# Binder swaps against acyl-coenzyme A thioesterase THEM4

The target is acyl-coenzyme A thioesterase THEM4 from unclassified Opitutaceae.

Target sequence: MTSIIRDIRMATHITIAATEQTRKSLQSQFHSHCHACGMPGSGGLDLHFVTDSDGNVATDWFCPGNCQSYEGILHGGVIATLLDSAMVHALFARGIVAHTAELRVRYRRPVRIENSVRVTACTQSHTGPLHLTSATLIQDGVPCATARAKFMAVPSSAALPEGLF

Starting binder: LEKELEEARQRLIEAIERAKARGDERAYAIALEALIMYEQFFSDEPFGDDKGAVVIPNPATKPMLLEYMLEQLKKV

The predicted pose of the binder on its target:
């Protein structure tokens, strides 16, 4: 179960079933200093995602006042960061480390600070290393922003290291 | 980079034609998948009609696309 199998998985960009254990491992390995989901006290957004039984990821996040743009309104750049981070975690849950190749955000209604949002994401499909994803930001049961993205998987982004050899 | 991407795209088309001519189903599948991925990388089609979206491309991923295309070409 050595370097040959890891090389084959890297070269073919094979995905695995989504698990919370895989998501946490990749987040810890690659995103420990991420502005969105990095360790507490890093000065970032402190997002905490969980993987559900369908392989989707979600977070509930309180929108702090220091993230406002116009009075009372969450900054649109922060919304984009939330949506992008969620899609990254949907890929992490499936053992994929990837760079955002294109982010598409549709802003549908204002998001209020000092209130919580729920952000969800999932993978849609892939062709080789190109992965398509989607995400939704919901406040008070209403979709306030949606995203779709293209991600390019890193060639060394196969599932967790195969072990010691 | 734009020239290298176009050259790689053309080489994939030629590889598909050669694979068809010699009945090489494996080479055909490899080259075709890479060409479809190239088209999806640049196309709006995968997302359909999403008017009103802010679209933020990341051109720093183009070298990753090229590297993958060249890797697939080595197999065919």
């Amino acid at each position: 179960m050595t370097s040959i199998i890891r090389d084959i998985r890297m070269a073919t960009h094979i995905t695995i079933a989504a698990t919370e254990q895989t998501r946490k491992s990749l987040q810890s390995q690659f995103h420990s200093h991420c502005h969105a989901c990095g360790m507490p006290g890093s000065g970032g957004l402190d997002l905490h995602f969980v993987t559900d039984s369908d392989g989707n990821v979600a977070t509930d996040w309180f929108c702090p006042g220091n993230c406002q743009s116009y009075e009372g309104i969450l900054h649109g750049g922060v919304i984009a960061t939330l949506l992008d981070s969620a899609m990254v975690h949907a890929l992490f849950a499936r053992g994929i480390v990837a760079h955002t190749a294109e982010l598409r955000v549709r802003y549908r209604r204002p998001v209020r600070i000092e209130n919580s949002v729920r952000v969800t994401a999932c993978t849609q499909s892939h062709t080789g290393p190109l992965h398509l994803t989607s995400a939704t930001l919901i406040q008070d049961g209403v979709p306030c922003a949606t995203a779709r993205a293209k991600f390019m998987a890193v060639p060394s982004s196969a599932a967790l290291p195969e072990g010691l050899f | 980079l734009e020239k290298e991407l176009e050259e790689a795209r053309q080489r994939l088309i030629e590889a598909i034609e050669r694979a068809k001519a010699r009945g090489d189903e494996r080479a055909y599948a490899i080259a075709l998948e890479a060409l479809i991925m190239y088209e999806q990388f640049f196309s709006d089609e995968p997302f359909g009609d999403d008017k009103g979206a802010v679209v933020i491309p990341n051109p720093a991923t183009k070298p990753m696309l090229l590297e993958y295309m060249l890797e697939q070409l080595k197999k065919v």

All structures and binding effects here are computed rather than measured.

## Trial 1: glutamine 40 to asparagine, phenylalanine 42 to tyrosine

Built from the starting binder, the Asn40/Tyr42 variant is predicted to bind neither more nor less strongly. The shorter Asn40 loses the hydrogen bond to target Thr127 but keeps its backbone bond to target Lys150, which either ring at 42 only grazes. The parent sequence stays.

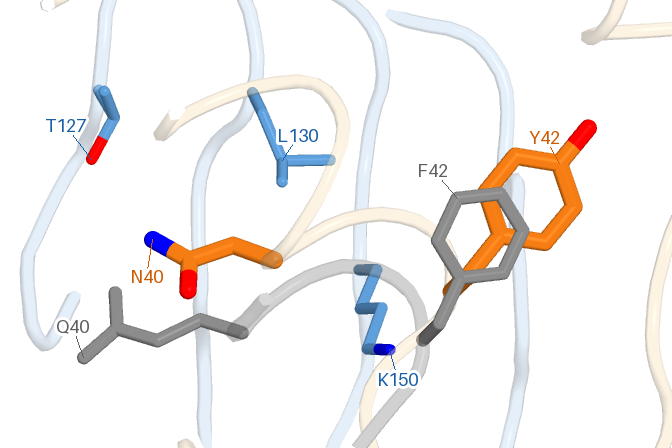
Glutamine 40 to asparagine and phenylalanine 42 to tyrosine, with old side chains gray, new ones orange and target Thr127, Leu130 and Lys150 blue. Each close-up shows one of several predicted models, with close polar atoms joined by dashes; a bond that most other predictions lack is treated as absent in the text.

## Trial 2: glutamine 40 to tyrosine, aspartate 44 to glutamate, methionine 64 to serine, glutamine 72 to lysine

This variant shows sharply reduced predicted binding and is dropped. Tyr40 loses the bond to target Thr127, and Glu44 touches target Arg104 without the former salt bridge. Little Ser64 gives up methionine's packing against target His99, Met152 and Val154, plausibly a costly loss. Position 72 makes no lasting contact either way.

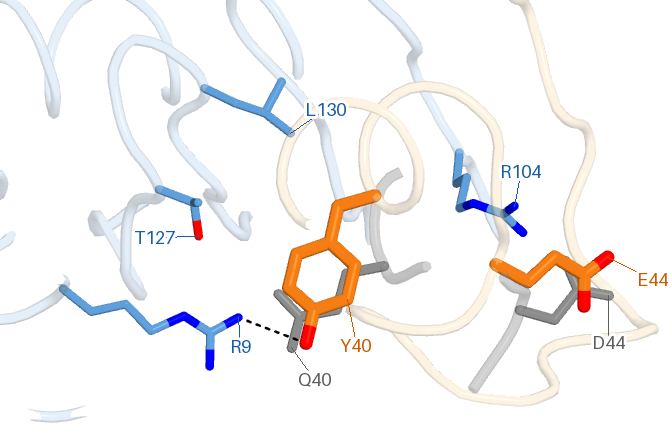
Glutamine 40 to tyrosine and aspartate 44 to glutamate, with target Arg104, Thr127 and Leu130.

## Trial 3: phenylalanine 42 to leucine, leucine 65 to phenylalanine

Honestly, the Leu42/Phe65 mutant looks like a step backward in the model, and the parent sequence stands. Leu42 remains peripheral. Phe65 presses more fully against target Met152, but binder Phe41 loses target Ala101, so the added bulk may disturb neighboring packing.

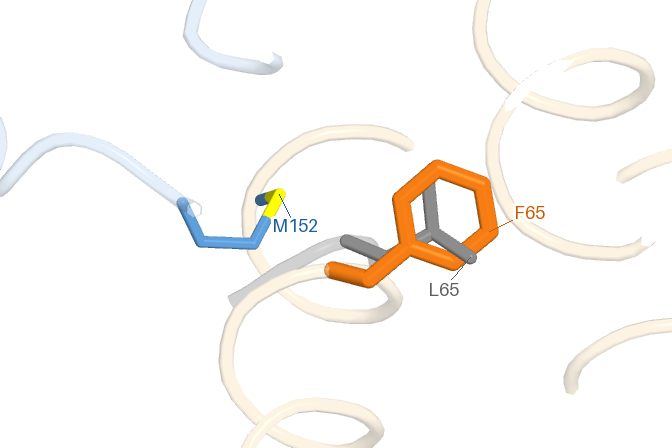
Leucine 65 to phenylalanine, with target Met152.

## Trial 4: methionine 37 to valine, glycine 52 to aspartate

When Val37 and Asp52 are modeled, the complex is stabilized, and this becomes the parent sequence. On the binder's second helix, compact Val37 keeps target Thr127 and trades Leu130 for Pro129. In the following loop, Asp52 adds a salt bridge to target Arg106 where glycine offered no side chain. Either swap could be responsible.

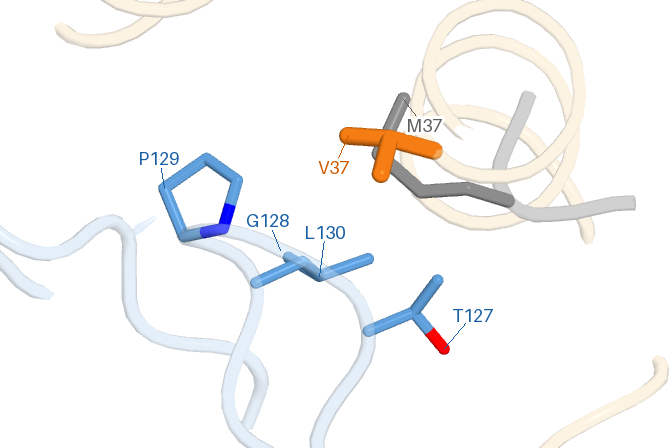
Methionine 37 to valine, with target Thr127, Pro129 and Leu130.

## Trial 5: glutamine 40 to glutamate, proline 46 to glycine, proline 57 to lysine, glutamate 67 to tryptophan

The predicted annotation for this set is affinity-enhancing, and all four swaps carry forward. Glu40 preserves glutamine's hydrogen bonds, while Gly46 gives up contact with target Leu132. Lys57, on the binder's strand, lies against the oppositely charged target Glu102. Trp67 reaches target Leu160 and Pro161, where glutamate had no stable contact. Binder Asp52 loses its salt bridge, so the gain apparently does not need it.

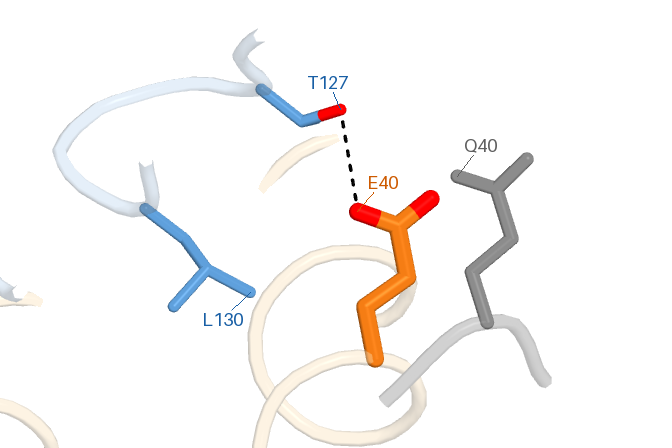
Glutamine 40 to glutamate, with target Thr127 and Leu130.

## Trial 6: arginine 26 to tryptophan, isoleucine 56 to leucine, threonine 61 to tyrosine, methionine 64 to tyrosine

In the model, this variant looks like a far worse binder than the parent sequence and is discarded. Position 26 stays uninvolved, and Leu56 keeps the pairing with target Leu103. Tyr61 hydrogen-bonds to target His99, and Tyr64 to the backbone of target Ala153, but binder Asn58 loses its bond to target Thr100. Despite their wider contacts, the rings may crowd the neighboring strand.

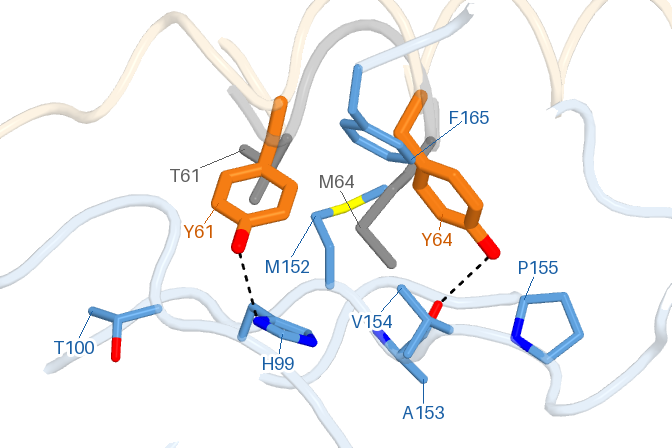
Threonine 61 and methionine 64 to tyrosine, with target His99, Thr100, Met152 and Ala153.

## Trial 7: phenylalanine 47 to tyrosine

Built from the parent sequence, the Tyr47 variant is predicted to be neither stronger nor weaker, and is not kept. Both rings rest against target Leu132 and Arg148, and the added hydroxyl finds no hydrogen-bond partner on the target.

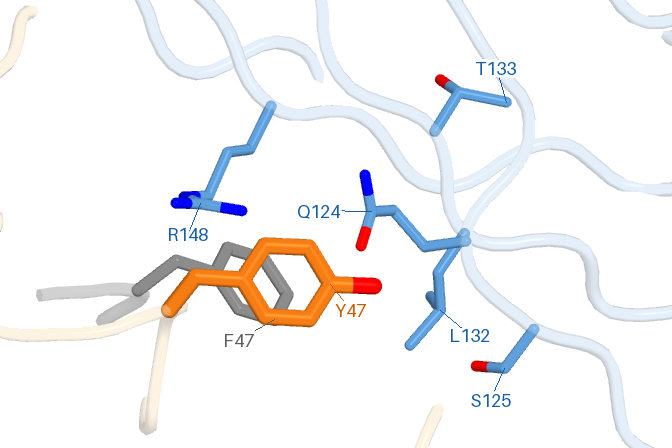
Phenylalanine 47 to tyrosine, with target Leu132 and Arg148.

## Trial 8: phenylalanine 41 to methionine, tyrosine 68 to methionine

The Met41/Met68 variant shows greatly reduced predicted binding and is rejected. Met41 still meets target Ala101, Leu130 and Met152, but Met68 only brushes target Pro129, where tyrosine sat firmly. Binder Thr61 and Met64 also shed packing contacts, suggesting that one or both rigid rings help seat the third helix.

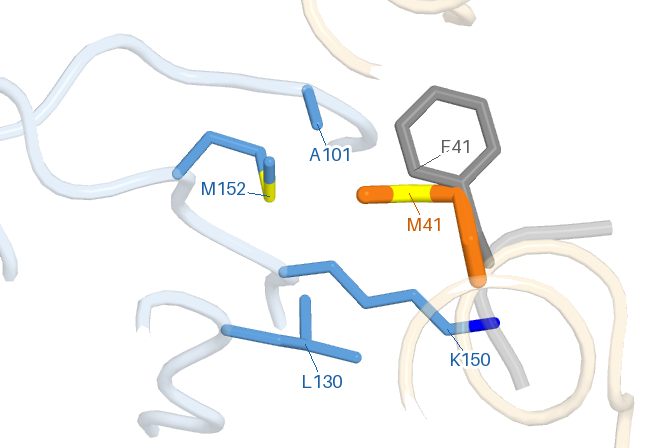
Phenylalanine 41 to methionine, with target Ala101, Leu130 and Met152.

## Trial 9: phenylalanine 47 to tyrosine, glycine 48 to aspartate

Frankly, the Tyr47/Asp48 mutant looks like a wash in the prediction, so the parent sequence remains. The ring at 47 keeps target Arg148 and exchanges Leu132 for Arg104 and Lys150. Asp48, like glycine, finds no lasting partner.

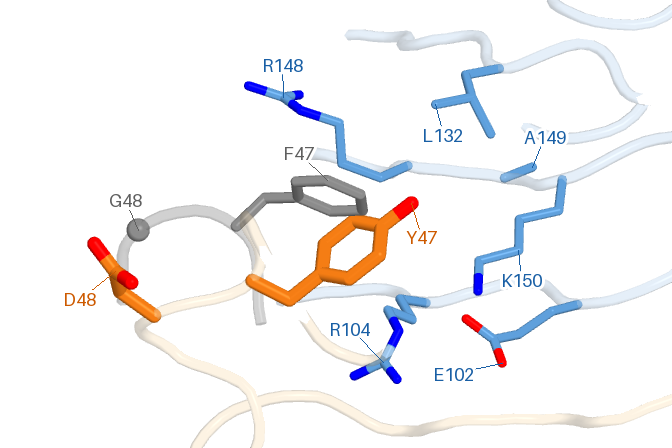
Phenylalanine 47 to tyrosine and glycine 48 to aspartate, with target Arg104, Leu132, Arg148 and Lys150.

## Trial 10: lysine 62 to glutamate, proline 63 to lysine

When Glu62 and Lys63 are modeled, the complex is about as stable as before, and neither is adopted. Position 62 stays off the target. Lys63 retains contact with target Leu164 and bonds to the backbone of Gly163, but lost packing at binder Thr61 and Trp67 may offset this.

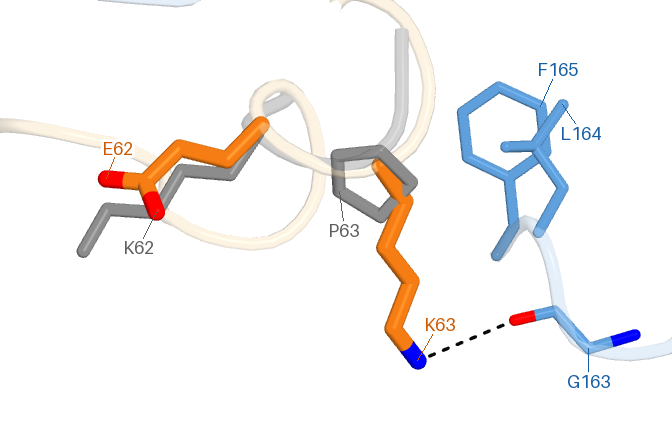
Lysine 62 to glutamate and proline 63 to lysine, with target Gly163 and Leu164.

## Trial 11: alanine 60 to glutamine

The predicted annotation for Gln60 is affinity-neutral, and the parent sequence is retained. Both side chains merely skim target Phe165, so the longer, polar one seems to add little.

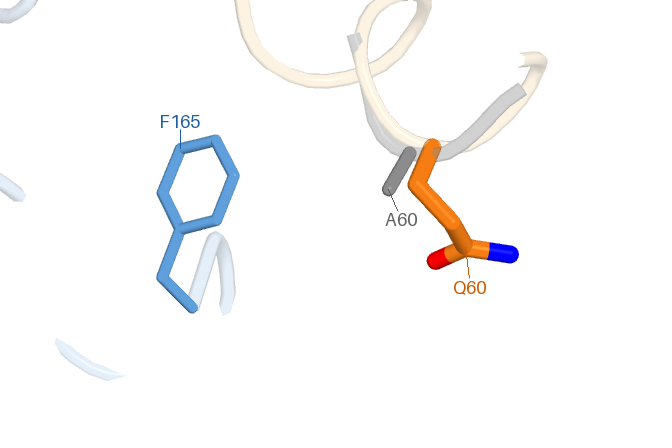
Alanine 60 to glutamine, with target Phe165.

## Trial 12: valine 54 to phenylalanine, valine 55 to aspartate

The Phe54/Asp55 variant looks like a much worse binder than the parent sequence in the model, and is set aside. Phe54 keeps the backbone pairing with target Val105 and the contact with Tyr107. Asp55 gains a salt bridge to target Arg104 but sits near the like-charged Glu102. That repulsion could contribute, as could losing valine's strand-favoring branched shape.

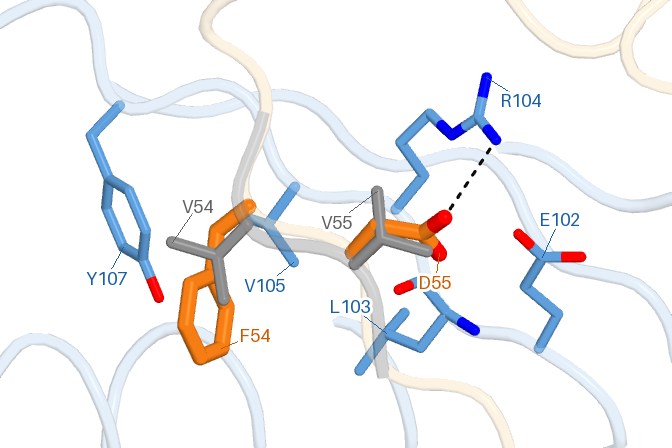
Valine 54 to phenylalanine and valine 55 to aspartate, with target Glu102, Arg104, Val105 and Tyr107.

## Trial 13: tryptophan 67 to isoleucine

Made from the parent sequence, the Ile67 variant is expected to bind about equally well, and tryptophan stays. Isoleucine keeps target Pro161 but not Leu160, suggesting that a smaller hydrophobic group suffices here.

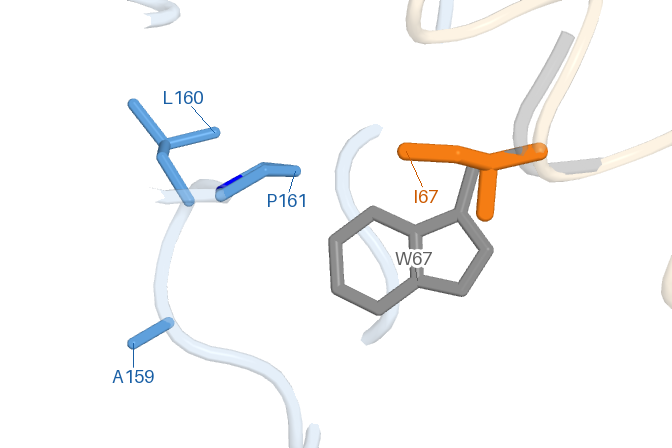
Tryptophan 67 to isoleucine, with target Leu160 and Pro161.

## Trial 14: aspartate 49 to glycine, lysine 57 to isoleucine

The Gly49/Ile57 variant shows reduced predicted binding and is not carried forward. Gly49 loses a backbone hydrogen bond to target Arg106, perhaps because glycine loosens the loop. Ile57 still touches target Glu102 but lacks lysine's complementary charge.

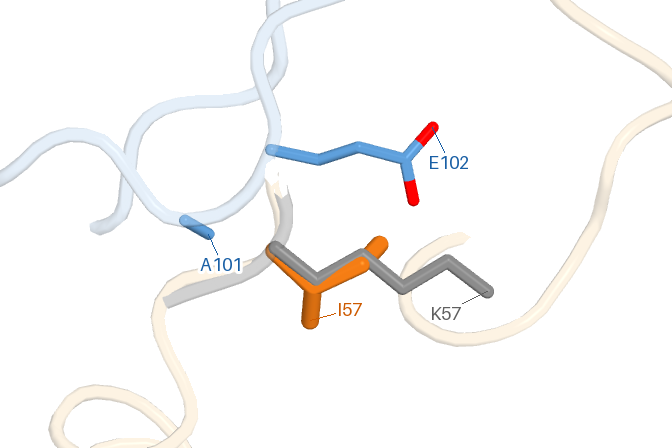
Lysine 57 to isoleucine, with target Ala101 and Glu102.

## Trial 15: arginine 26 to methionine, phenylalanine 41 to leucine, alanine 53 to leucine, valine 54 to phenylalanine

Honestly, this mutant looks like a big step backward computationally, and it is dropped. The model cannot place it reliably, so its contacts explain nothing. In the parent sequence, positions 26 and 53 contribute little contact, whereas Phe41 covers target Ala101, Leu130 and Met152, and Val54 pairs with target Val105. Those two are the likelier suspects.

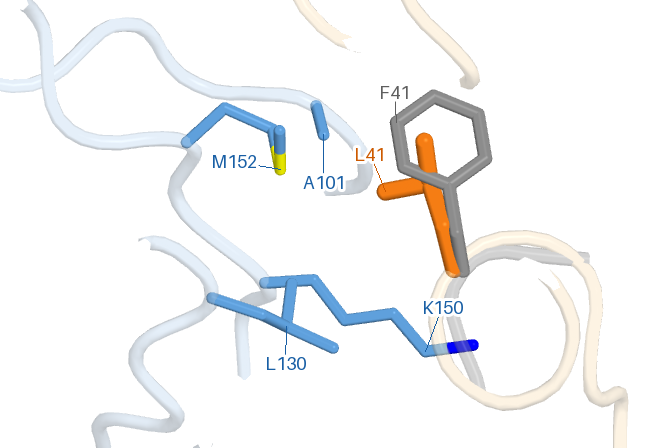
Phenylalanine 41 to leucine, with target Ala101, Leu130 and Met152.

## Trial 16: alanine 29 to isoleucine, glutamate 33 to valine, valine 37 to leucine, alanine 60 to leucine

When these swaps are modeled, the complex is strongly destabilized, and the parent sequence holds. Ile29 reaches target Ile4, and Leu60 settles against target Phe165, while position 33 stays marginal. Leu37 keeps target Pro129 but trades Thr127 for Leu130. These mostly added hydrophobic contacts do not explain the drop.

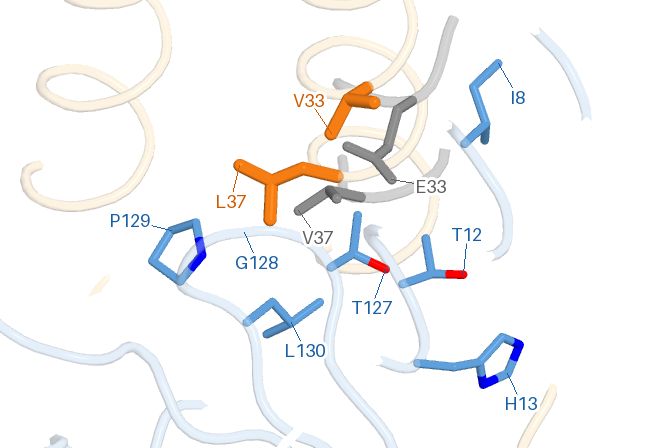
Glutamate 33 to valine and valine 37 to leucine, with target Ile8, Thr127, Pro129 and Leu130.

## Trial 17: glycine 46 to tyrosine

The predicted annotation for Tyr46 is affinity-enhancing, and it joins the parent sequence. Glycine made no persistent contact from this loop. Tyrosine lies against target Gln124, Leu132 and Arg148, hydrogen-bonds to the backbone of Thr133, and bonds to Arg148 through its own backbone. This lone swap earns the credit, probably because a ring with a polar tip suits the mixed surface.

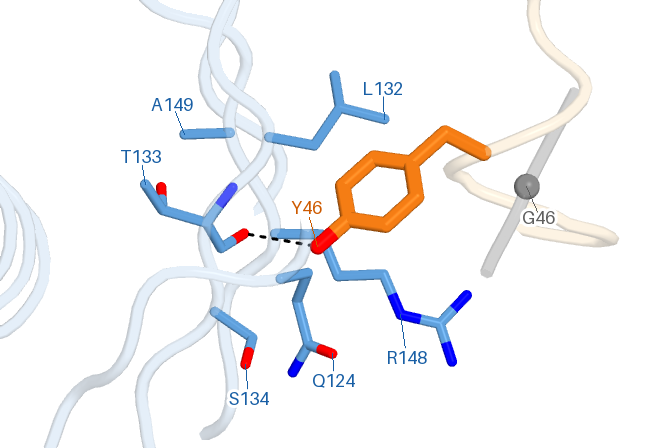
Glycine 46 to tyrosine, with the old binder laid onto the new pose beside target Gln124, Leu132, Thr133 and Arg148.

## Trial 18: leucine 32 to phenylalanine, valine 54 to alanine, lysine 57 to glutamate, threonine 61 to tyrosine

This variant is predicted to be a far worse binder than the parent sequence and is not kept. Phe32 only grazes target Ile5. Ala54 preserves valine's contacts with less bulk, and Glu57 puts a negative charge beside target Glu102. Tyr61 keeps target Ala101 but loses His99 and Met152, while binder Met64 loses target Val154 and Phe165. Repulsion and disturbed packing may both contribute.

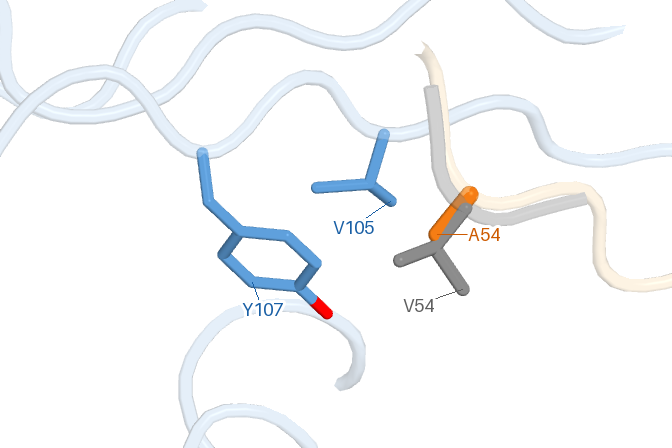
Valine 54 to alanine, with target Val105 and Tyr107.

## The resulting design

The best design comes from trial 17 and carries Val37, Glu40, Tyr46, Asp52, Lys57 and Trp67. Its modeled interface is confident, and it is predicted to bind far better than the starting binder.

Final binder: LEKELEEARQRLIEAIERAKARGDERAYAIALEALIVYEEFFSDEYFGDDKDAVVIKNPATKPMLLWYMLEQLKKV

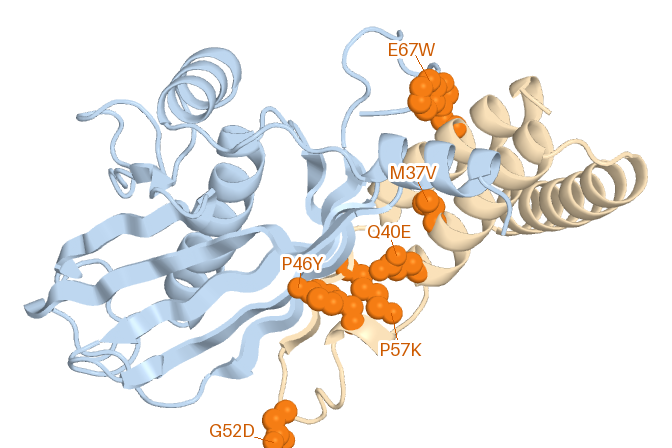
The final complex, with the target pale blue, the binder pale orange and side chains that differ from the start as orange spheres.

## What this target wants

The predictions favor a binder strand whose Val54, Ile56 and Asn58 pair with the backbone of target Val105, Leu103 and Ala101. Branched valines at 54 and 55 and a positive charge at 57 appear to suit it. Acidic loop residues, Asp44 and Asp50, form salt bridges with target Arg104 and Arg106.

In that loop, the clearest predicted gain is tyrosine at 46, against target Gln124, Leu132 and Arg148. Position 47 accepts phenylalanine or tyrosine.

On the binder's helices, the models favor Phe41, compact Thr61 and flexible Met64 around target Met152, with Val37 and Tyr68 against target Pro129. Position 67 accepts tryptophan or isoleucine beside target Pro161.

The predictions argue against acids at binder positions 55 or 57 near target Glu102, tyrosine at 61, and replacing Phe41, Val54 or Met64, although each of these was tried only alongside other swaps. Extra contacts alone do not reliably improve predicted binding.